# Side-chain requirements for a minibinder against a GTP-binding protein

The target site on this GTP-binding protein poses a mixed chemical problem: its helices expose hydrophobic side chains next to charged and polar ones. A binder must cover the former without stripping the latter of their water and leaving them unpaired. All structures and binding effects described here are computed, and none comes from measurement.

Target sequence: MNIMDKQQVTLSRIQFIADVSQAAQCSATELLIAMSLISDLAGQVLPDNDYQEIFYPVDSQVPR

Starting binder, 83 residues: MDVADRLQALIDEYAETLGPEAVETHRRVVRRLRRHHHHHHHVDELLDFAKRLADRLVERGVIDEDQRIVVRFGLFEVIAAAA

Folding the sequences together gives this model.
Amino acid sequence: MNIMDKQQVTLSRIQFIADVSQAAQCSATELLIAMSLISDLAGQVLPDNDYQEIFYPVDSQVPR
Amino acid sequence: MDVADRLQALIDEYAETLGPEAVETHRRVVRRLRRHHHHHHHVDELLDFAKRLADRLVERGVIDEDQRIVVRFGLFEVIAAAA
Repeated sequence: MNIMDKQQVTLSRIQFIADVSQAAQCSATELLIAMSLISDLAGQVLPDNDYQEIFYPVDSQVPR
Repeated sequence: MDVADRLQALIDEYAETLGPEAVETHRRVVRRLRRHHHHHHHVDELLDFAKRLADRLVERGVIDEDQRIVVRFGLFEVIAAAA
């Protein structure tokens, strides 16, 4: 499985857990589990840089 | 390890309901889990989460009874992928 296929599958899995968790009206404890799974899935395809891209200003990113 | 062993036991328990194609698909998931041992939550908690979500989706009418086991095993696949 190549990198693009892994990213698409991972996003689909993230969407799945988010959608079913909302539809099930999860308790707070269940939402913590759902959020942990989403975080782990995202971490498998993102660089291990402790959220550095979130904290950069938008104008420091690649120009559009 | 623990998640992989528990999932294998559930596959064996539900094999007749799942059918041979789904059984083989989920056996591949178990082999992947045995390669990776990093977990944020205890395995019993994760498996109970999958069961409760699928049961509640049926109870709420979001999915029907035939979809219960499919969704439950879909959640196991997500859990395995997250490991």

The starting binder engages mainly through helices 3 and 4. Each candidate mutates the reference, meaning the best design so far, and is compared with it.

## The C-terminal end and the hydrophobic face

Candidate 1 mutates Ala83 to Gln, and predicted affinity increases relative to the starting reference. This terminal binder residue only grazes target Gln44, both before and after. A polar amide may suit an exposed chain end, but the contacts do not explain the gain. Gln83 is carried forward.

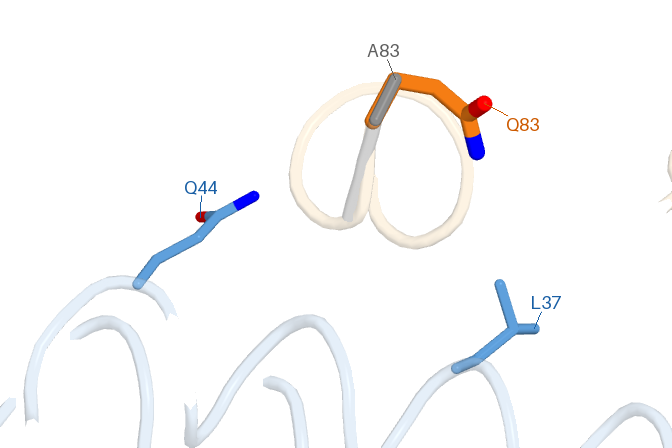
Binder Ala83 to Gln near target Leu37 and Gln44, with the old side chain in gray, the new one in orange and target residues in blue. Throughout, dashed lines are the polar contacts of just the one model drawn; the text goes by what most predictions agree on, which may be fewer bonds.

Against the reference, Val78 to His is predicted to make candidate 2 a far poorer binder. The valine, on helix 4, rests against target Arg13 and Phe16, whereas the histidine variant yields no reliable complex. A larger, more polar ring plausibly fits badly in this space. The mutation is discarded.

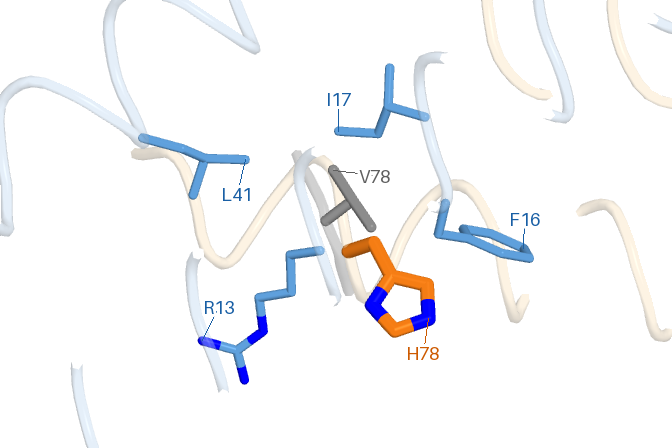
Binder Val78 to His, with target Arg13, Phe16, Ile17 and Leu41.

Following Leu57 to Gln, candidate 3 is expected to bind much less tightly. The leucine, on helix 3, covers a nonpolar patch formed by target Val20, Ala23 and Ala24. The variant cannot be placed with confidence, probably because those side chains offer an amide no hydrogen bonds to repay its burial. Leu57 stays.

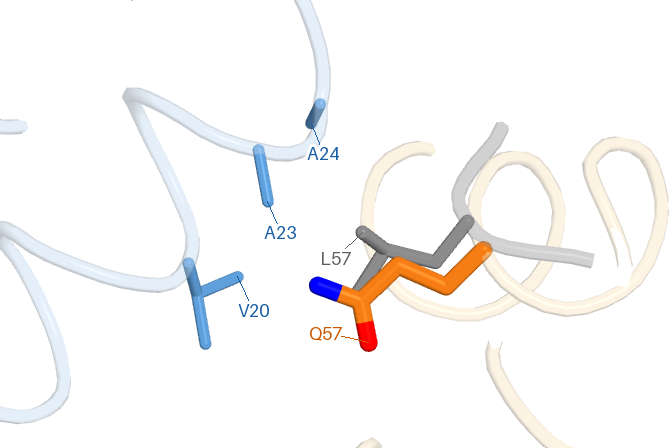
Binder Leu57 to Gln, with target Val20, Ala23 and Ala24.

Candidate 4 mutates Val78 to Ala, and computed affinity rises above that of the reference. The alanine keeps contact with target Arg13 but meets Ile17 in place of Phe16. Along helix 4, binder Val71 now reaches target Phe16 and binder Leu75 reaches target Val20, while elsewhere binder Arg60 loses its packing against target Ala24. Together with the histidine result, this suggests that a small side chain lets the helix settle more favorably. Ala78 joins Gln83 in the reference.

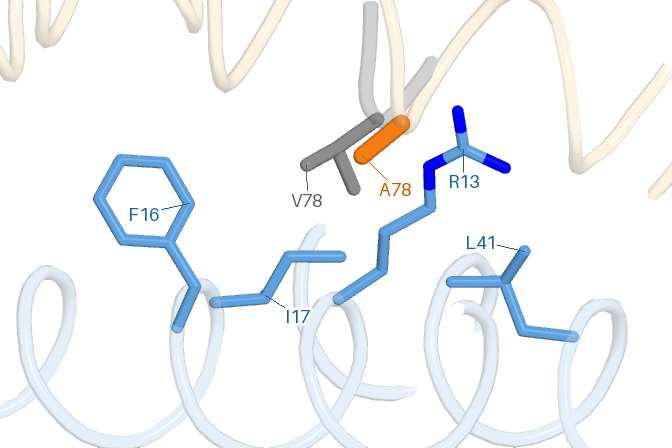
Binder Val78 to Ala, with target Arg13, Phe16, Ile17 and Leu41.

## The supporting helices and the contact face

Against the reference, Glu13 to Ala is predicted to leave binding about unchanged in candidate 5. Neither residue at this helix 1 position holds a lasting contact with the target. Binder Arg60 regains its packing against target Ala24 without evident benefit, and the mutation is not kept.

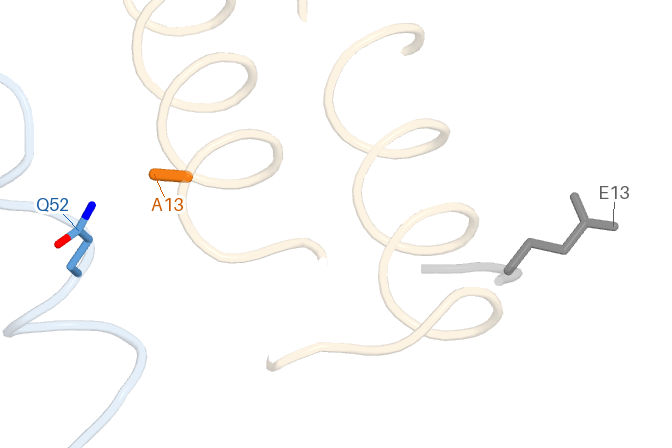
Binder Glu13 to Ala, with target Gln52 and the old binder superimposed on the new pose.

Following His26 to Ser, candidate 6 is expected to bind about as tightly as the reference. Neither the ring nor the small hydroxyl side chain engages the target from this helix 2 position, which is consistent with the neutral result. His26 stays.

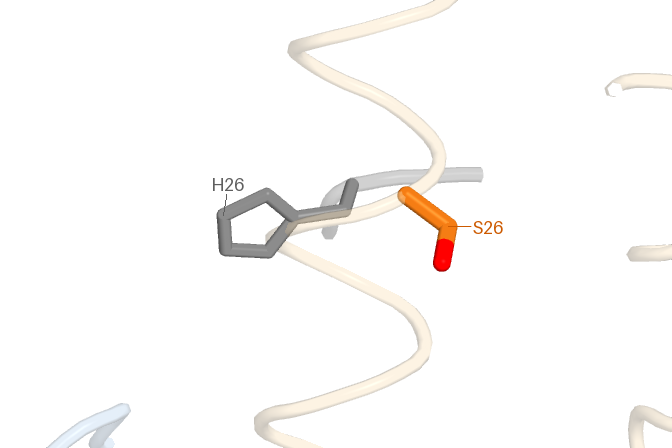
Binder His26 to Ser, with the old binder superimposed on the new pose and no target residue near enough to draw.

Candidate 7 combines Arg32 to Glu, Arg60 to Asn and Leu75 to Lys, and predicted affinity falls far below that of the reference. Beforehand, binder Arg32 has no stable target partner, Arg60 packs against and hydrogen-bonds to target Gln25, and Leu75 lies on target Phe16 and Val20. The variant has no dependable bound geometry. A lysine charge on that hydrophobic patch is a plausible cause, but the mutations are not separated here. None is kept.

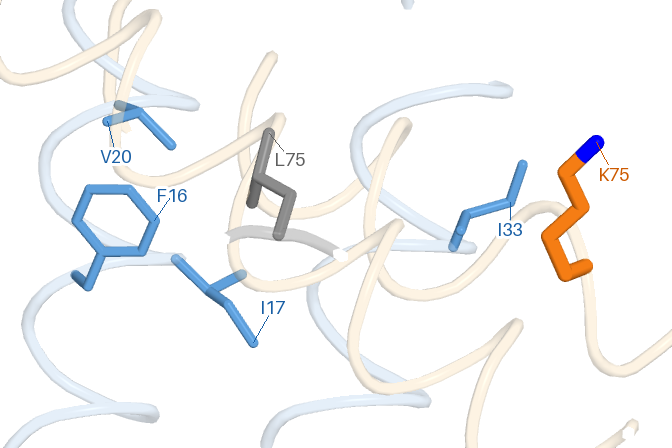
Binder Leu75 to Lys, with target Phe16, Ile17, Val20 and Ile33 and the variant superimposed on the earlier design's pose.

## The start of helix 3 and surrounding positions

Against the reference, Asp44 to Pro, Leu46 to Arg and Glu77 to Asp together are predicted to make candidate 8 a better binder. On helix 3, Leu46 only brushes target Ile33 and Leu37. The arginine lies against target Leu37, hydrogen-bonds to Ser36 and forms a salt bridge with Asp40, using both its aliphatic stem and its charged tip.

On helix 4, Asp77 forms a salt bridge with target Arg13, which the reference's glutamate scarcely meets. Binder position 44 makes no persistent contact in either form, although proline is often tolerated at the start of a helix. Binder Leu53 and Arg60 also gain packing against target Ala24. This candidate alone cannot apportion the gain, and all three mutations enter the reference.

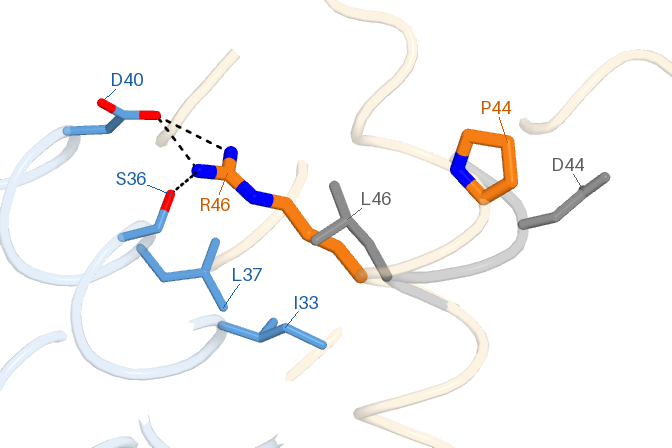
Binder Leu46 to Arg and Asp44 to Pro, with target Ile33, Ser36, Leu37 and Asp40.

Following Arg46 to Ser, candidate 9 is expected to bind much less tightly. The serine merely skims target Ile33, and the interactions with target Ser36, Leu37 and Asp40 disappear. Binder Phe49 also loses target Leu37, and binder Arg60 loses target Ala24. This single mutation shows that the modelled interface depends on Arg46, probably for a reach and charge that serine lacks. The arginine stays.

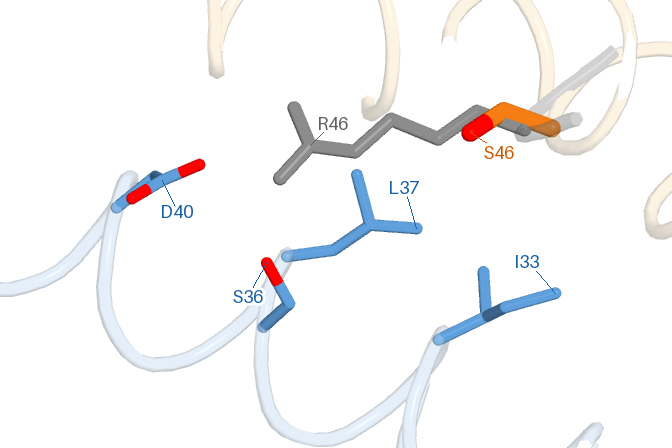
Binder Arg46 to Ser, with target Ile33, Ser36, Leu37 and Asp40.

Candidate 10 mutates Ala22 to Gly, and computed affinity roughly matches the reference. This helix 2 position has no regular target contact with either residue. Glycine tends to weaken helices, and binder Arg60 slips off target Ala24, but no clear cost appears. The reference is unchanged.

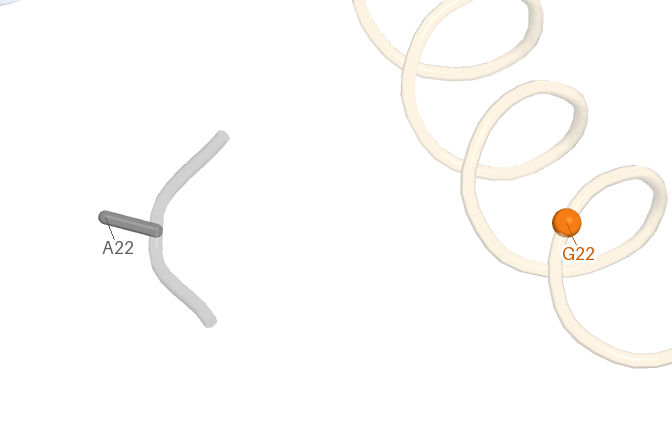
Binder Ala22 to Gly, with the old binder superimposed on the new pose and no target residue near enough to draw.

Against the reference, Ile63 to Val is predicted to leave candidate 11 an essentially equivalent binder. The mutation trims one carbon from a loop residue while preserving its branched, nonpolar character, and neither form steadily engages the target. It is not adopted.

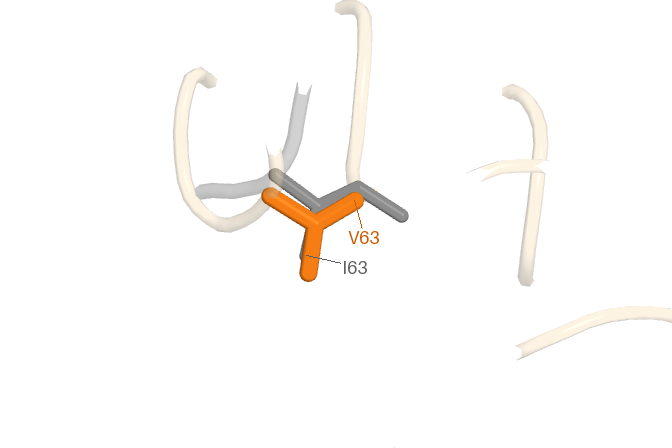
Binder Ile63 to Val, with no target residue near enough to draw.

Following Arg46 to Ile, candidate 12 is expected to bind far less tightly. The isoleucine finds no lasting contact to replace those with target Ser36, Leu37 and Asp40. The losses spread: binder Phe49, Val71 and Leu75 part from target Leu37, Phe16 and Val20, respectively. Since neither serine nor isoleucine substitutes for arginine, the site appears to favor length combined with positive charge. Arg46 is retained.

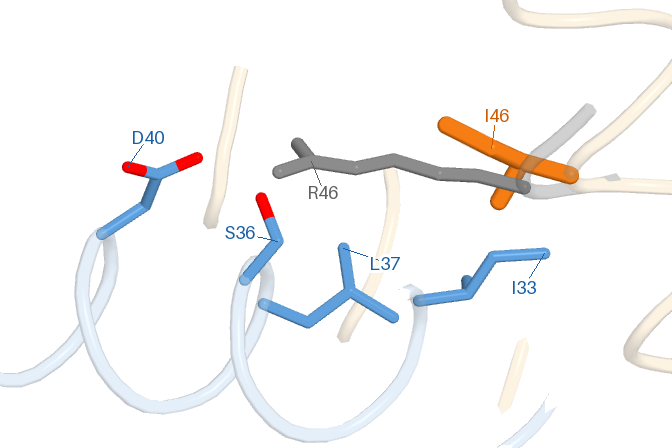
Binder Arg46 to Ile, with target Ile33, Ser36, Leu37 and Asp40.

Candidate 13 combines Arg46 to Asn, Arg52 to Gly and Leu57 to Phe, and predicted affinity drops steeply relative to the reference. No trustworthy pose emerges. The mutations remove the binder charges that pair with target Asp40 and Glu30, put glycine within helix 3, and place a bulky ring where leucine fits target Val20, Ala23 and Ala24. Any of these could contribute, so the effect of phenylalanine alone is unknown. All are discarded.

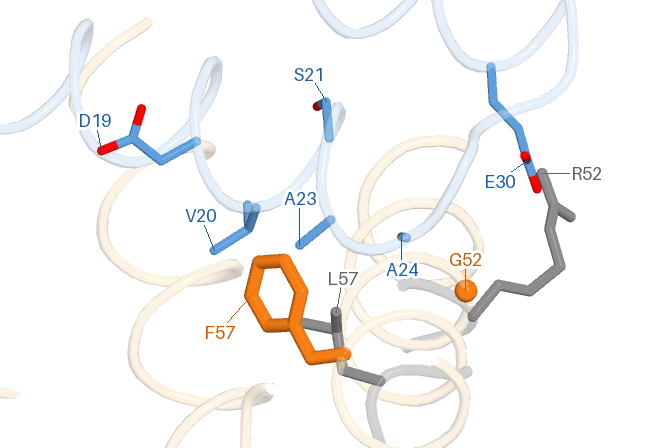
Binder Leu57 to Phe and Arg52 to Gly, with target Val20, Ala23, Ala24 and Glu30 among the residues drawn and the variant superimposed on the earlier design's pose.

## Helix 4, the scaffold and the interface rim

Against the reference, Val71 to Tyr is predicted to leave binding about the same in candidate 14. The valine, on helix 4, contacts target Phe16, and the tyrosine extends to target Val20 as well. Binder Val62 gains target Ala23, but binder Leu75 loses target Val20. The ring seems to redistribute hydrophobic contact without improving it, and Val71 stays.

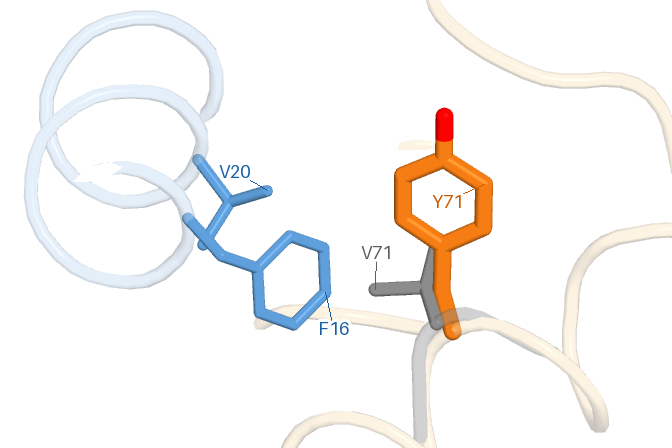
Binder Val71 to Tyr, with target Phe16 and Val20.

Following Arg32 to Gln, candidate 15 is expected to bind about as tightly as the reference. Neither side chain keeps a target partner from helix 2, so removing the charge breaks no stable interaction across the interface. The mutation is not carried forward.

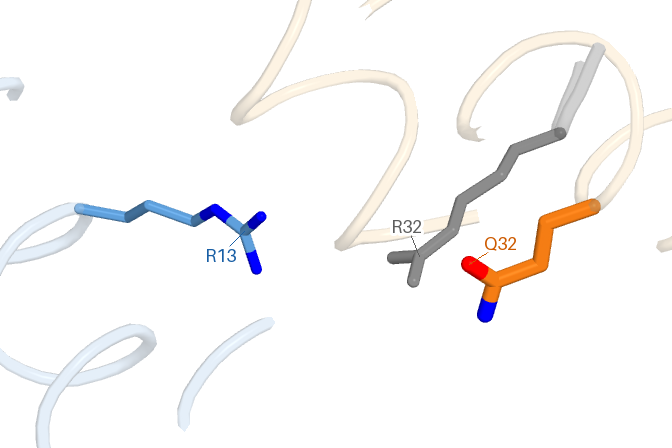
Binder Arg32 to Gln, with target Arg13.

Candidate 16 combines Thr25 to Arg, Val43 to Ile and Phe76 to Leu, and modelled affinity stays about level with the reference. These binder positions, on helices 2, 3 and 4 respectively, lack sustained target contact before and after. Even the binding helices therefore appear to accept conservative changes away from their contact faces. None is adopted.

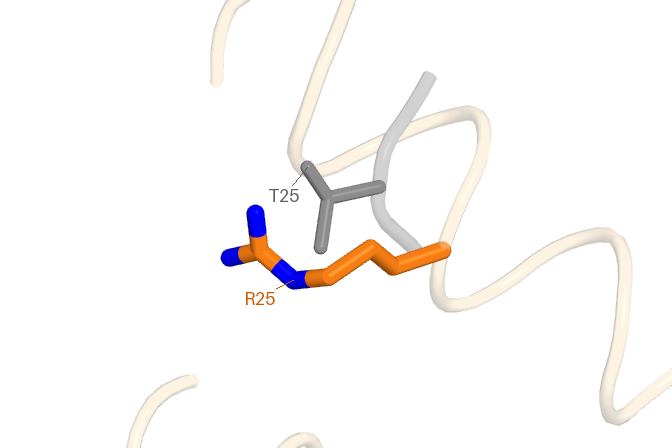
Binder Thr25 to Arg, with the old binder superimposed on the new pose and no target residue near enough to draw.

Against the reference, Gly74 to Leu is predicted to make candidate 17 a poorer binder. The leucine, on helix 4, presses against target Phe16, which glycine hardly reaches, and binder Val3 and Val62 gain target Tyr51 and Ala23, respectively. However, binder Leu53 loses target Cys26, binder Leu75 loses target Val20, and binder Arg56 loses its hydrogen bond to the backbone of target Ala24. The added bulk may shift the binder away from more valuable contacts. Gly74 stays.

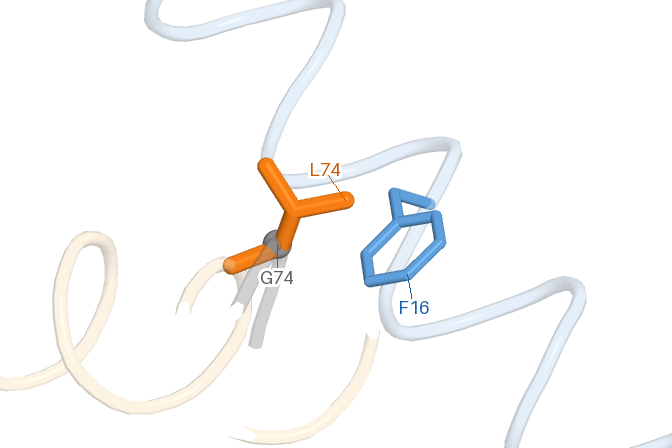
Binder Gly74 to Leu, with target Phe16.

Following Glu45 to Leu, Asp77 to Tyr and Ala82 to Gly, candidate 18 is expected to bind much less tightly. On helix 3, Leu45 turns a marginal contact with target Ile33 into packing. On helix 4, Tyr77 forfeits the salt bridge with target Arg13, and Gly82 gives up the packing against target Leu41 and a backbone hydrogen bond to target Gln44. Binder Phe49 and Leu53 also lose target Leu37 and Cys26, respectively, and binder Arg56 no longer hydrogen-bonds to target Ala24. The losses probably outweigh the new packing, although no single mutation can be blamed. None is kept.

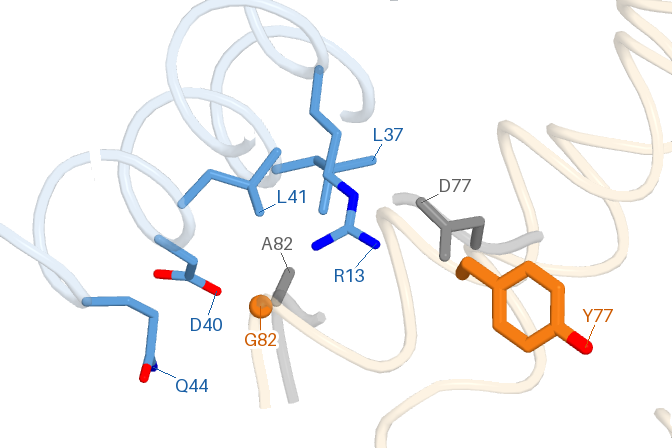
Binder Ala82 to Gly and Asp77 to Tyr, with target Arg13, Leu37, Asp40, Leu41 and Gln44.

Candidate 19 mutates Arg60 to Ser, and predicted affinity roughly matches the reference. The arginine, at the end of helix 3, lies against target Ala24 and Gln25 and hydrogen-bonds to target Gln25 and the Ala23 backbone. Serine keeps none of these, so the contacts do not explain the neutral result. Hydrogen bonds at the rim may gain little over those available from water. Arg60 stays.

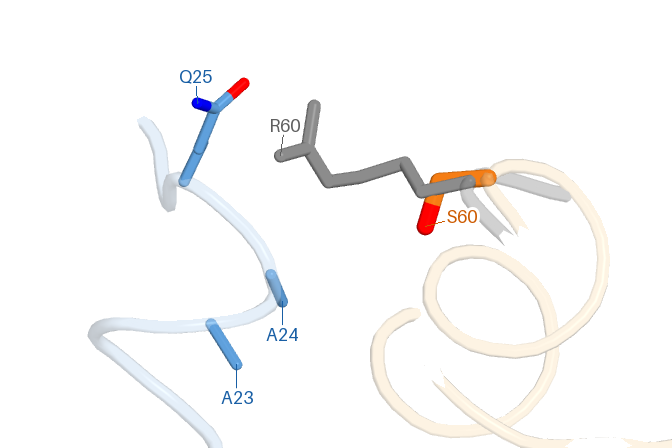
Binder Arg60 to Ser, with target Ala23, Ala24 and Gln25.

## The complete interface

The best design overall is candidate 8, which is predicted to bind far better than the start and has a confidently modelled interface. It carries Asp44 to Pro, Leu46 to Arg, Glu77 to Asp, Val78 to Ala and Ala83 to Gln.

Final binder sequence: MDVADRLQALIDEYAETLGPEAVETHRRVVRRLRRHHHHHHHVPERLDFAKRLADRLVERGVIDEDQRIVVRFGLFDAIAAAQ

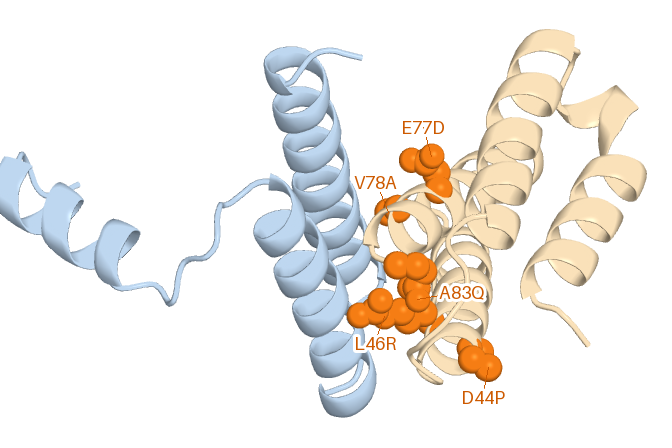
The whole final complex, with the target in pale blue, the binder in pale orange and the side chains that differ from the start as orange spheres.

The predictions favor a hydrophobic center bordered by complementary charges. On binder helix 3, Phe49 covers target Ile33, Ala34 and Leu37, while Leu53 and Leu57 cover the patch around target Val20 and Ala24. On helix 4, Val71 and Leu75 meet target Phe16, and Ile79 and Ala82 meet target Leu37 and Leu41, respectively. Small residues are favored at binder positions 74 and 78, apparently because they let this helix seat well.

Among the charges, the clearest preference is for a long, positive side chain at binder position 46, where arginine reaches target Ser36 and Asp40. Binder Arg52 and Arg56 pair with target Glu30, and binder Asp77 with target Arg13, although none of these is tested alone. Binder Gln83 is favored over alanine for reasons the contacts do not reveal, whereas Arg60 appears dispensable and the isolated scaffold changes make little difference.

The predictions argue against a short or hydrophobic replacement for binder Arg46, a polar residue in place of Leu57, and added bulk at positions 74 and 78. More tentatively, because the evidence comes from combined mutations, they also argue against a charge at binder position 75, the loss of the salt bridges at 52 and 77, and glycine at 82.